Designing a minibinder for PhoU, one question at a time

The target is the phosphate-specific transport system accessory protein PhoU from Alphaproteobacteria: MTQEHIVKKFDDELNRIKSEILEMGSLVKKQLQESTEALLSFNPQGMDVLIKTDRTINGMNKKINRHVELILTLRQPMALDLRQVWLATSIASELERLGDYAKSTAKKVKKLSDNSSGEKALNLLGDMSKIVIEMLGDVLKAFEKIDIEKASEIRVRDVEVDSLNKKILASVIQSIHEHPDDTETLMHLVLLARNYERAGDHIVNISRQIHQIATGEDLKASI

The starting binder has 64 residues: HSSGHRPTPEEIRAMLFYLLFVLDRQEAEVLANAAGLSDDEIDEILEEFEEEFTQRFMDFVKNN

Predicted starting complex, target first:
Amino acid sequence: MTQEHIVKKFDDELNRIKSEILEMGSLVKKQLQESTEALLSFNPQGMDVLIKTDRTINGMNKKINRHVELILTLRQPMALDLRQVWLATSIASELERLGDYAKSTAKKVKKLSDNSSGEKALNLLGDMSKIVIEMLGDVLKAFEKIDIEKASEIRVRDVEVDSLNKKILASVIQSIHEHPDDTETLMHLVLLARNYERAGDHIVNISRQIHQIATGEDLKASI
Amino acid sequence: HSSGHRPTPEEIRAMLFYLLFVLDRQEAEVLANAAGLSDDEIDEILEEFEEEFTQRFMDFVKNN
Repeated sequence: MTQEHIVKKFDDELNRIKSEILEMGSLVKKQLQESTEALLSFNPQGMDVLIKTDRTINGMNKKINRHVELILTLRQPMALDLRQVWLATSIASELERLGDYAKSTAKKVKKLSDNSSGEKALNLLGDMSKIVIEMLGDVLKAFEKIDIEKASEIRVRDVEVDSLNKKILASVIQSIHEHPDDTETLMHLVLLARNYERAGDHIVNISRQIHQIATGEDLKASI
Repeated sequence: HSSGHRPTPEEIRAMLFYLLFVLDRQEAEVLANAAGLSDDEIDEILEEFEEEFTQRFMDFVKNN
């Protein structure tokens, strides 16, 4: 096999891993979208299927990890594109965590009931979840094109996610004080808000990994 | 002497932060993976802890 054939075959495998990550990200985004819609409408229909679909997401993560391992085992190290191969496992891991949060949300939808004391917190949660889902879509587009400017914008939006989480907590504390019989439902809203805040953190990690891919070498994640 | 005491918003906040710390899925998964538990086993344990601590929190809030 000539040098040109070896380089082309490695590029084909990199493109395959990239496609696998984008496919996984698309499914995770769909799962987050659907679990959020079910949450905001208090409609648990379809959530058992969504919970089972998390197995597909976990399988996609395992497939990407095996694909990376195969490339690293069978190919000589190549300085130029090796970073994308190694970071692919990290990006897939972040997406799997987002899938876990969609599953967790679906499970809580099955337990939730509508009450008026949680309406403010639920509205804030709707605003928060919309931002997180948009951040995921944007980070996947940034990954597709390795667009560090679009990736950098993600971190700014996460500040708003953190602010909304604090407002939800404050709203729930007041509502529990005024309506202690509603405590269980109100507590679930706080736990859900943490899931979306943590999802935002994972999306920021992906944006940082896109930056590492694009800069060539060694930007170490610190802080 | 606990009857008649109603938690303040500050006490509710402190208890909520404690529950958020105790129910930290990321930390629980690290320990459970070190113990060799599967993802399904981790999910079941976390659901049991959530139910137990939710009940304790409801008892705290309603223990006037």

The binder lays two helices across a largely helical site. There the target offers a nonpolar stretch, including Leu169, Ile173, Ile176, Met187, Val190 and Leu191, with His177 at one end and charged residues such as Arg97, Lys103, Lys107 and Arg198 toward the other. All structures and binding changes here are computed, not measured. Each design swaps binder residues in the baseline, the best design so far, and the contact partners named belong to the target.

In the starting binder, Pro7 hydrogen-bonds through its backbone to His177, Leu16 touches Leu169, and Leu19 touches Met187. Is Pro7Gly + Leu16Trp + Leu19Ser a predicted gain, loss, or wash? A loss, with no dependable pose. A looser loop, extra bulk or lost nonpolar surface could each be responsible.

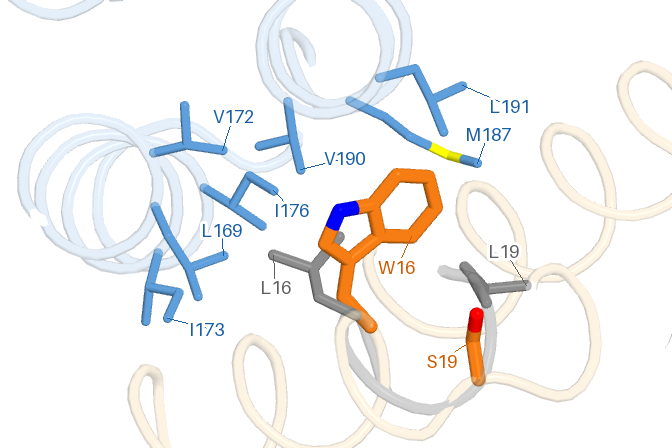
Leu16Trp and Leu19Ser, overlaid on the baseline pose near target Leu169 and Met187, with old side chains gray, new ones orange and target residues blue. Only one of the repeated predictions is pictured each time, with dashes for its possible hydrogen bonds; the description keeps to bonds found in a majority of the models.

The binder's Arg13 rests on Ile173, Leu23 touches Leu191 and makes a backbone hydrogen bond to Arg194, and Phe57 covers Ile176, Thr183 and Met187. Does Arg13Leu + Leu23Met + Phe57Gln raise predicted binding? It doesn't; it lowers it, and the placement becomes uncertain. Polar glutamine on a mostly nonpolar patch is one suspect.

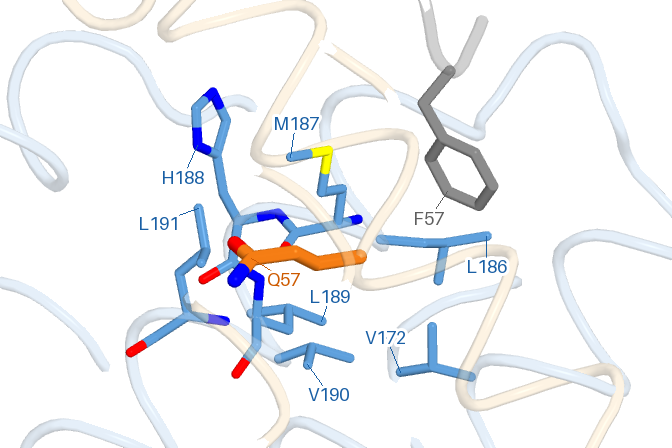
Phe57Gln, overlaid on the baseline pose near target Met187, Val190 and Leu191.

Binder Ile12 nestles against Ile173, Ile176 and His177, while Met58 meets Thr183 and Glu184. Would Ile12Thr + Met58Ala strengthen the modelled grip? No, it weakens it, leaving no reliable pose. Both side chains shrink, which may cost packing.

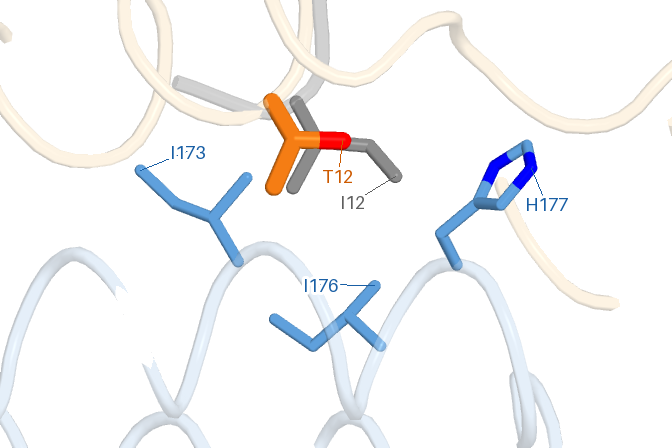
Ile12Thr beside target Ile173, Ile176 and His177.

Binder Leu20 lies against Val190 and Arg194, its backbone hydrogen-bonding to the latter. Is Leu20Arg bad news for predicted binding? Yes, and the model cannot place the binder with confidence. A positive charge probably fits poorly between a valine and another arginine.

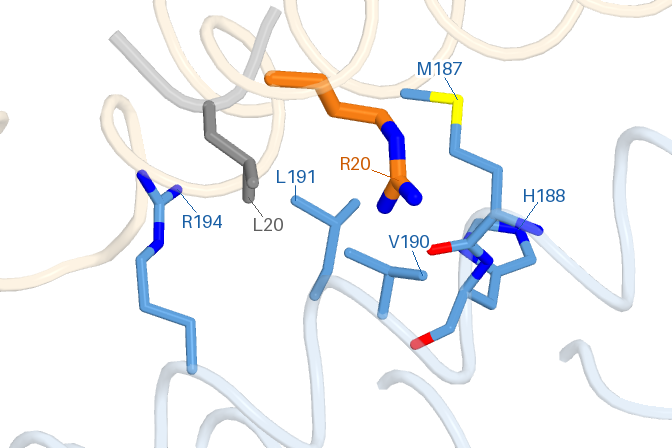
Leu20Arg, overlaid on the baseline pose near target Val190 and Arg194.

What does Ile12Leu do to the computed interaction, given that binder Ile12 contacts Ile173, Ile176 and His177? It loosens it, and no trustworthy pose emerges. The contacts do not explain why so mild a swap matters, though the starting interface may simply be easy to upset.

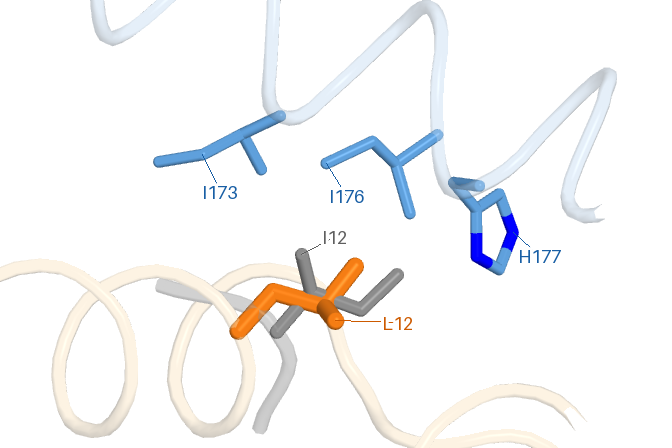
Ile12Leu beside target Ile173, Ile176 and His177.

Binder Arg13 leans on Ile173, and Met58 on Thr183 and Glu184. Does Arg13Met + Met58Tyr come out as a predicted gain, loss, or wash? A loss, again without a settled pose. Tyrosine's rigid ring may fit less easily than methionine, but its effect cannot be separated from losing the arginine.

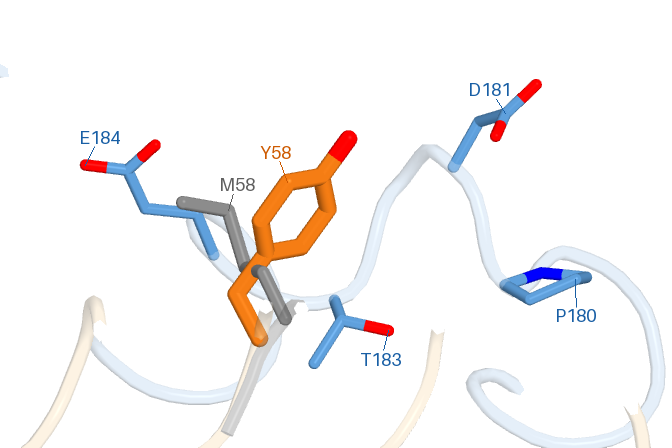
Met58Tyr near target Pro180, Thr183 and Glu184.

The binder's Leu16 touches Leu169, Glu47 forms a salt bridge with Lys107, and Val61 sits against Ile176 and Pro180. Does Leu16Lys + Glu47Asn + Val61Ile raise predicted binding? It doesn't; binding falls and the pose is in doubt. Placing a charge on nonpolar surface and giving up a salt bridge are both plausible costs.

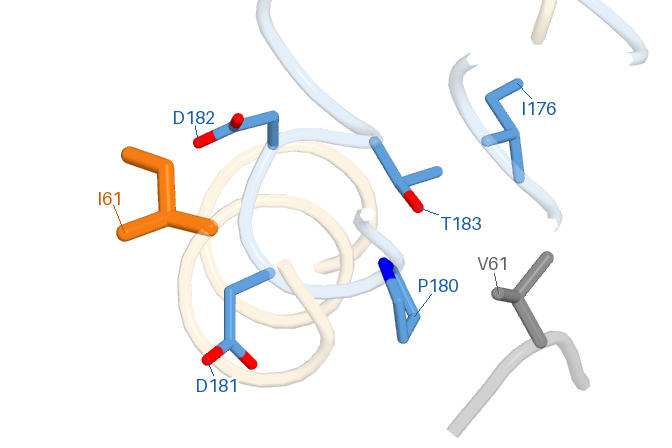
Val61Ile, overlaid on the baseline pose near target Ile176 and Pro180.

Binder Gln26 lies along Arg198 and hydrogen-bonds to His202, while Asp43 pairs with Lys103 and Lys107. Would Gln26Thr + Asp43Glu strengthen the modelled grip? Yes, by a large margin, and this becomes the baseline. Thr26 has no stable partner, while Glu43 keeps both salt bridges and also rests against Lys103. Binder Leu16 trades Leu169 for Ile173 and Met187, and Leu20 lets go of Arg194. Glutamate's longer reach may let the helices seat better, but neither swap is tested alone.

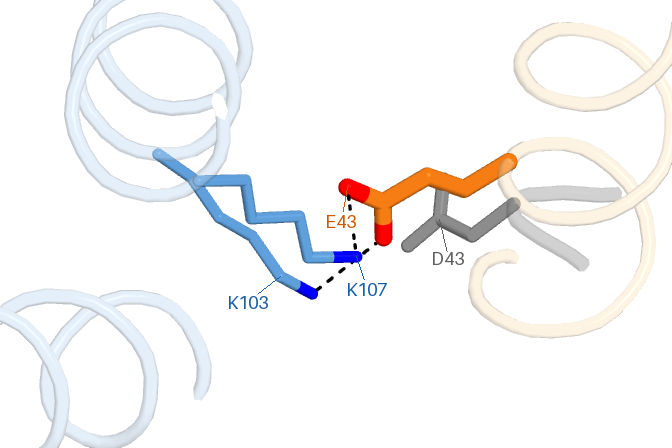
Asp43Glu beside target Lys103 and Lys107.

In the binder's opening loop, Arg6 hydrogen-bonds to the backbone of His177 and Glu178 and touches Pro180. Is Arg6Leu bad news for predicted binding? Yes, it is. Leu6 only grazes Pro180, and binder Phe53 loses Met187 and Leu191. Leucine's side chain cannot donate hydrogen bonds, so this end probably loses a tether.

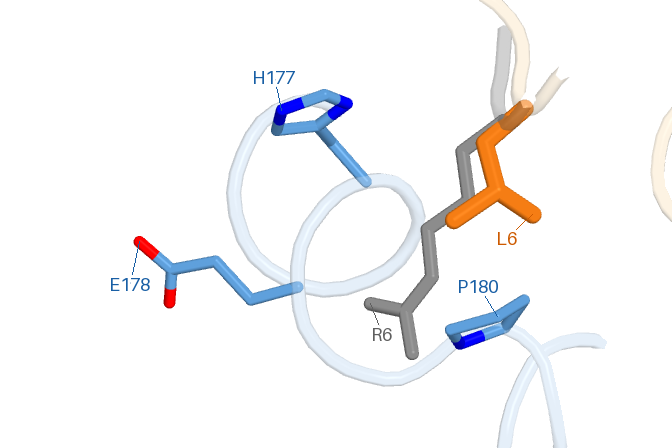
Arg6Leu near target His177, Glu178 and Pro180.

Binder Leu31 just brushes Arg97, Asp39 sits near the similarly charged Glu96, and Thr54 touches Glu184. What does Leu31Arg + Asp39Lys + Thr54Ile do to the computed interaction? It tightens it, and all three swaps join the baseline. Lys39 forms salt bridges with the target's Asp54, Glu96 and Asp100 and hydrogen-bonds to its Asn58. Binder Ile54 spreads across Glu184, Met187, His188 and Leu191. Arg31 rests against Arg97 despite their like charges, binder Glu27 gains a salt bridge to that same arginine, and Glu43 loses its bridge to Lys107. Turning repulsion into attraction at position 39 is a likely contributor, though it is not isolated.

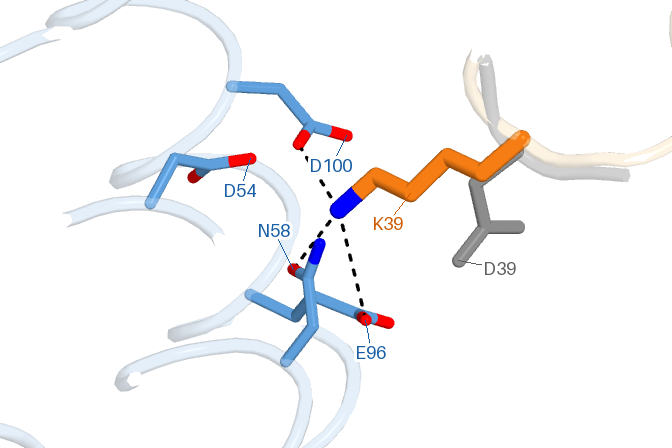
Asp39Lys among target Asp54, Asn58, Glu96 and Asp100.

Binder Phe57 covers Ile176, Thr183 and Met187. Is Phe57Met a predicted gain, loss, or wash? A gain, and it is carried forward. Met57 keeps Thr183 and Met187 but leaves Ile176, while binder Phe53 now reaches Val190. A flexible nonpolar chain may let its neighbours settle more closely than the ring does.

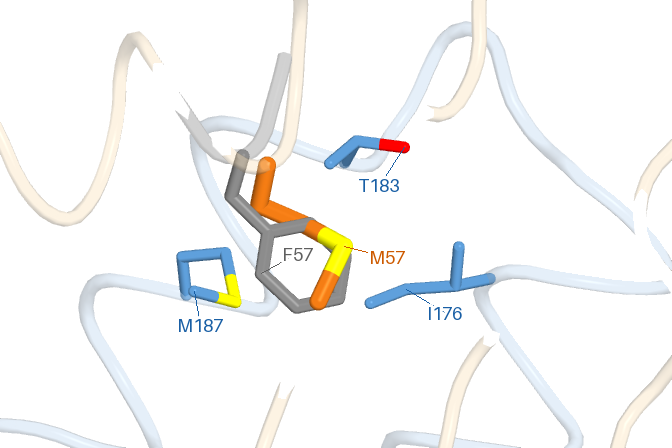
Phe57Met beside target Ile176, Thr183 and Met187.

Binder Ile54 touches Glu184, Met187, His188 and Leu191. Does going back with Ile54Thr raise predicted binding? It doesn't; binding is about flat, and isoleucine stays. Thr54 reaches only Glu184 and Met187, so the extra packing seems dispensable. That suggests the earlier three-swap gain owes more to Lys39, Arg31 or both.

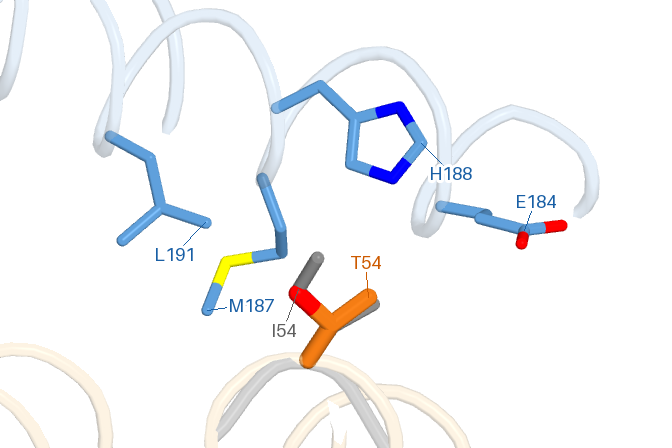
Ile54Thr near target Glu184, Met187, His188 and Leu191.

The binder's Arg6 hydrogen-bonds to the His177 backbone, Leu20 touches Leu169 and Val190, and Asp24 pairs with Arg194 and Arg198. Would Arg6Lys + Leu20Asp + Asp24His strengthen the modelled grip? No, it weakens it sharply. None of the new residues holds a lasting contact, and the binder shifts, bringing its Glu11 and Ala14 onto Ile173 while Pro7 and Pro9 leave His177. A charge on nonpolar surface, broken salt bridges and a lost tether may all contribute.

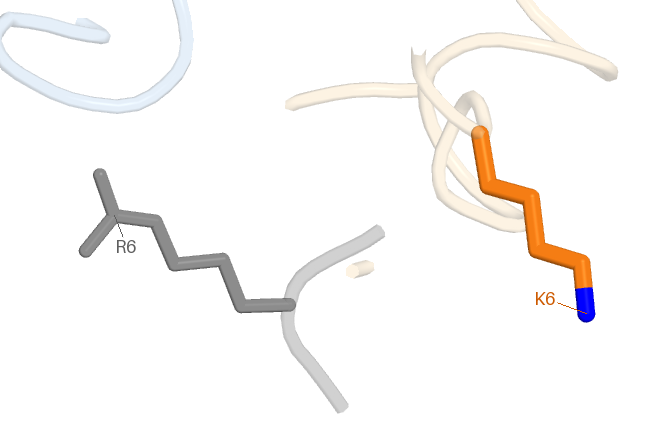
Arg6Lys, with the old binder overlaid on the new pose and no target residue near enough to draw.

Binder Ile12 still sits against Ile173, Ile176 and His177. Is Ile12Gln bad news for predicted binding? No, neither good nor bad, and the baseline stands. Gln12 keeps only His177, and a few other contacts fade, including Pro7's hydrogen bond. Binder Val61 picks up Ile176, perhaps compensating in part.

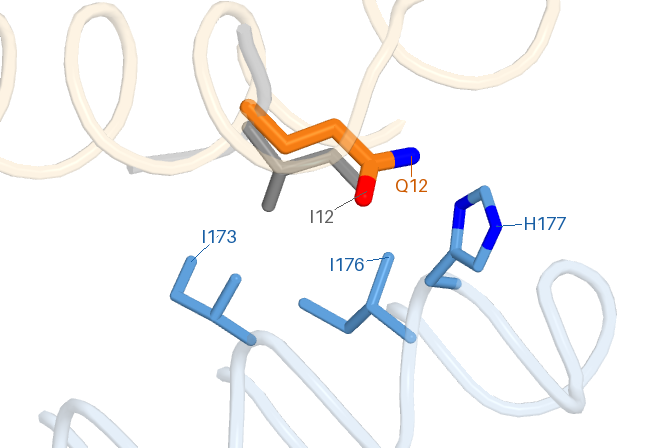
Ile12Gln beside target Ile173, Ile176 and His177.

Binder Pro7 makes its backbone hydrogen bond to His177, close to Ile12 and its partners Ile173, Ile176 and His177. What does Pro7Ser + Ile12Leu do to the computed interaction? Nothing notable; it holds, and neither swap is kept. Ser7 preserves the bond, which needs only the backbone, and Leu12 retains Ile176 and His177. Ile12Leu hurts the starting design, so its tolerance here may reflect firmer anchoring elsewhere or help from Ser7.

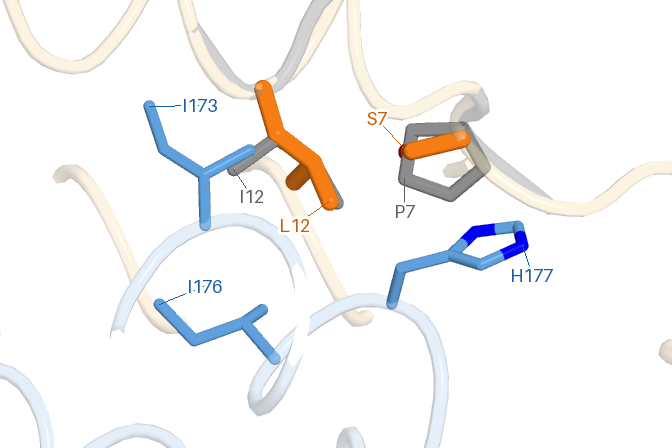
Pro7Ser and Ile12Leu near target Ile173, Ile176 and His177.

Binder Pro9 touches His177, and Ile54 spans Glu184, Met187, His188 and Leu191. Is Pro9Phe + Ile54Val a predicted gain, loss, or wash? A wash, leaving the baseline unchanged. Phe9 adds Ile173 and Gln174, but Val54 falls short of Leu191 and Pro7's hydrogen bond disappears. These changes may cancel out or simply matter little.

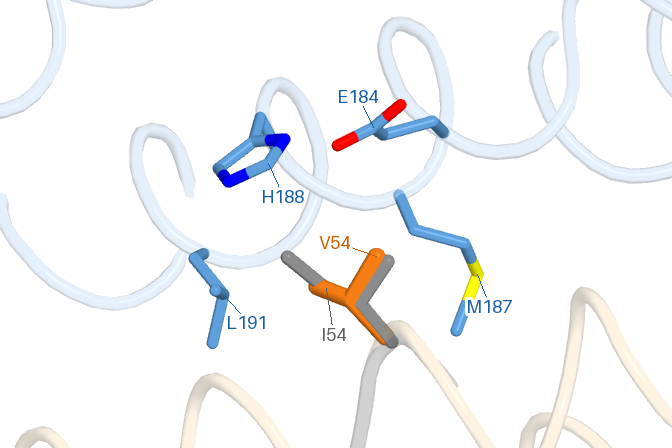
Ile54Val near target Glu184, Met187, His188 and Leu191.

Binder Glu50 pairs with Lys108 and lies against Leu191, while Met57 touches Thr183 and Met187. Does Glu50Asp + Met57Gln raise predicted binding? It doesn't; it lowers it greatly, and no reliable pose remains. Aspartate may be too short for its partners, and glutamine too polar for its patch. Both designs containing Gln57 lose, but each carries other swaps.

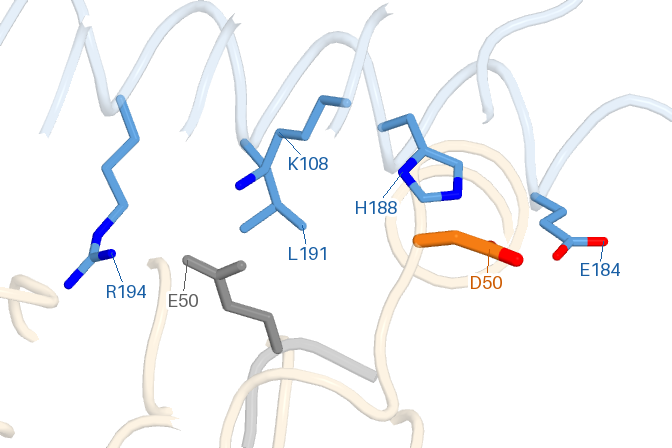
Glu50Asp, overlaid on the baseline pose near target Lys108 and Leu191.

Would Glu50Gln alone, changing the binder residue that pairs with Lys108 and touches Leu191, strengthen the modelled grip? No, predicted binding stays roughly where it was, and glutamate remains. Gln50 hydrogen-bonds to Lys108 and still touches Leu191, although binder Leu20 loses Val190 and Glu27 loses Arg97. The charge appears optional when length and hydrogen bonding are preserved.

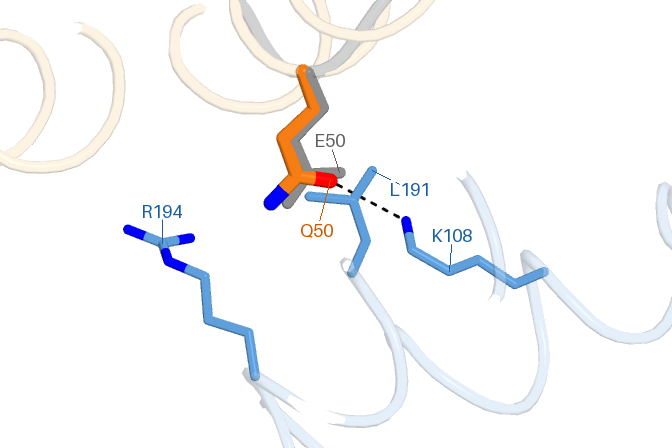
Glu50Gln beside target Lys108, Leu191 and Arg194.

The best design overall carries Gln26Thr + Leu31Arg + Asp39Lys + Asp43Glu + Thr54Ile + Phe57Met. It has a confidently modelled interface and is predicted to bind far better than the start: HSSGHRPTPEEIRAMLFYLLFVLDRTEAEVRANAAGLSKDEIEEILEEFEEEFIQRMMDFVKNN

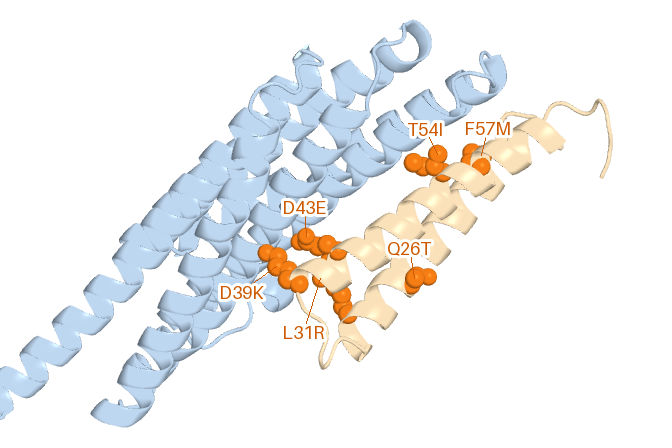
The final complex, with the target pale blue, the binder pale orange and side chains that differ from the start as orange spheres.

For this target, the predictions favor a nonpolar core with matched charges beside it. Binder Leu16, Leu20, Phe53 and Met57 cover the target's stretch from Leu169 to Leu191, and methionine outperforms phenylalanine at 57. At one end, binder Arg6 is worth keeping for its hydrogen bond to the target backbone at His177.

On the charged side, the favored designs put lysine at binder position 39, facing the target's Asp54, Glu96 and Asp100. They place acids at 24 and 27 for the target's Arg194 and Arg198, and at 40, 43, 47 and 51 for its Lys103, Lys107 and Lys111. Glu43 and Thr26 arrive together, as do Lys39 and Arg31, so credit within each pair is unresolved. Binder position 50 accepts glutamate or glutamine, while 7, 9, 12 and 54 allow some variation in the improved binder.

The predictions argue against leucine at 6 and arginine at 20. With less certainty, because the swaps come in groups, they also discourage lysine at 16, aspartate at 20 or 50, glutamine at 57, and giving up the acid at 24.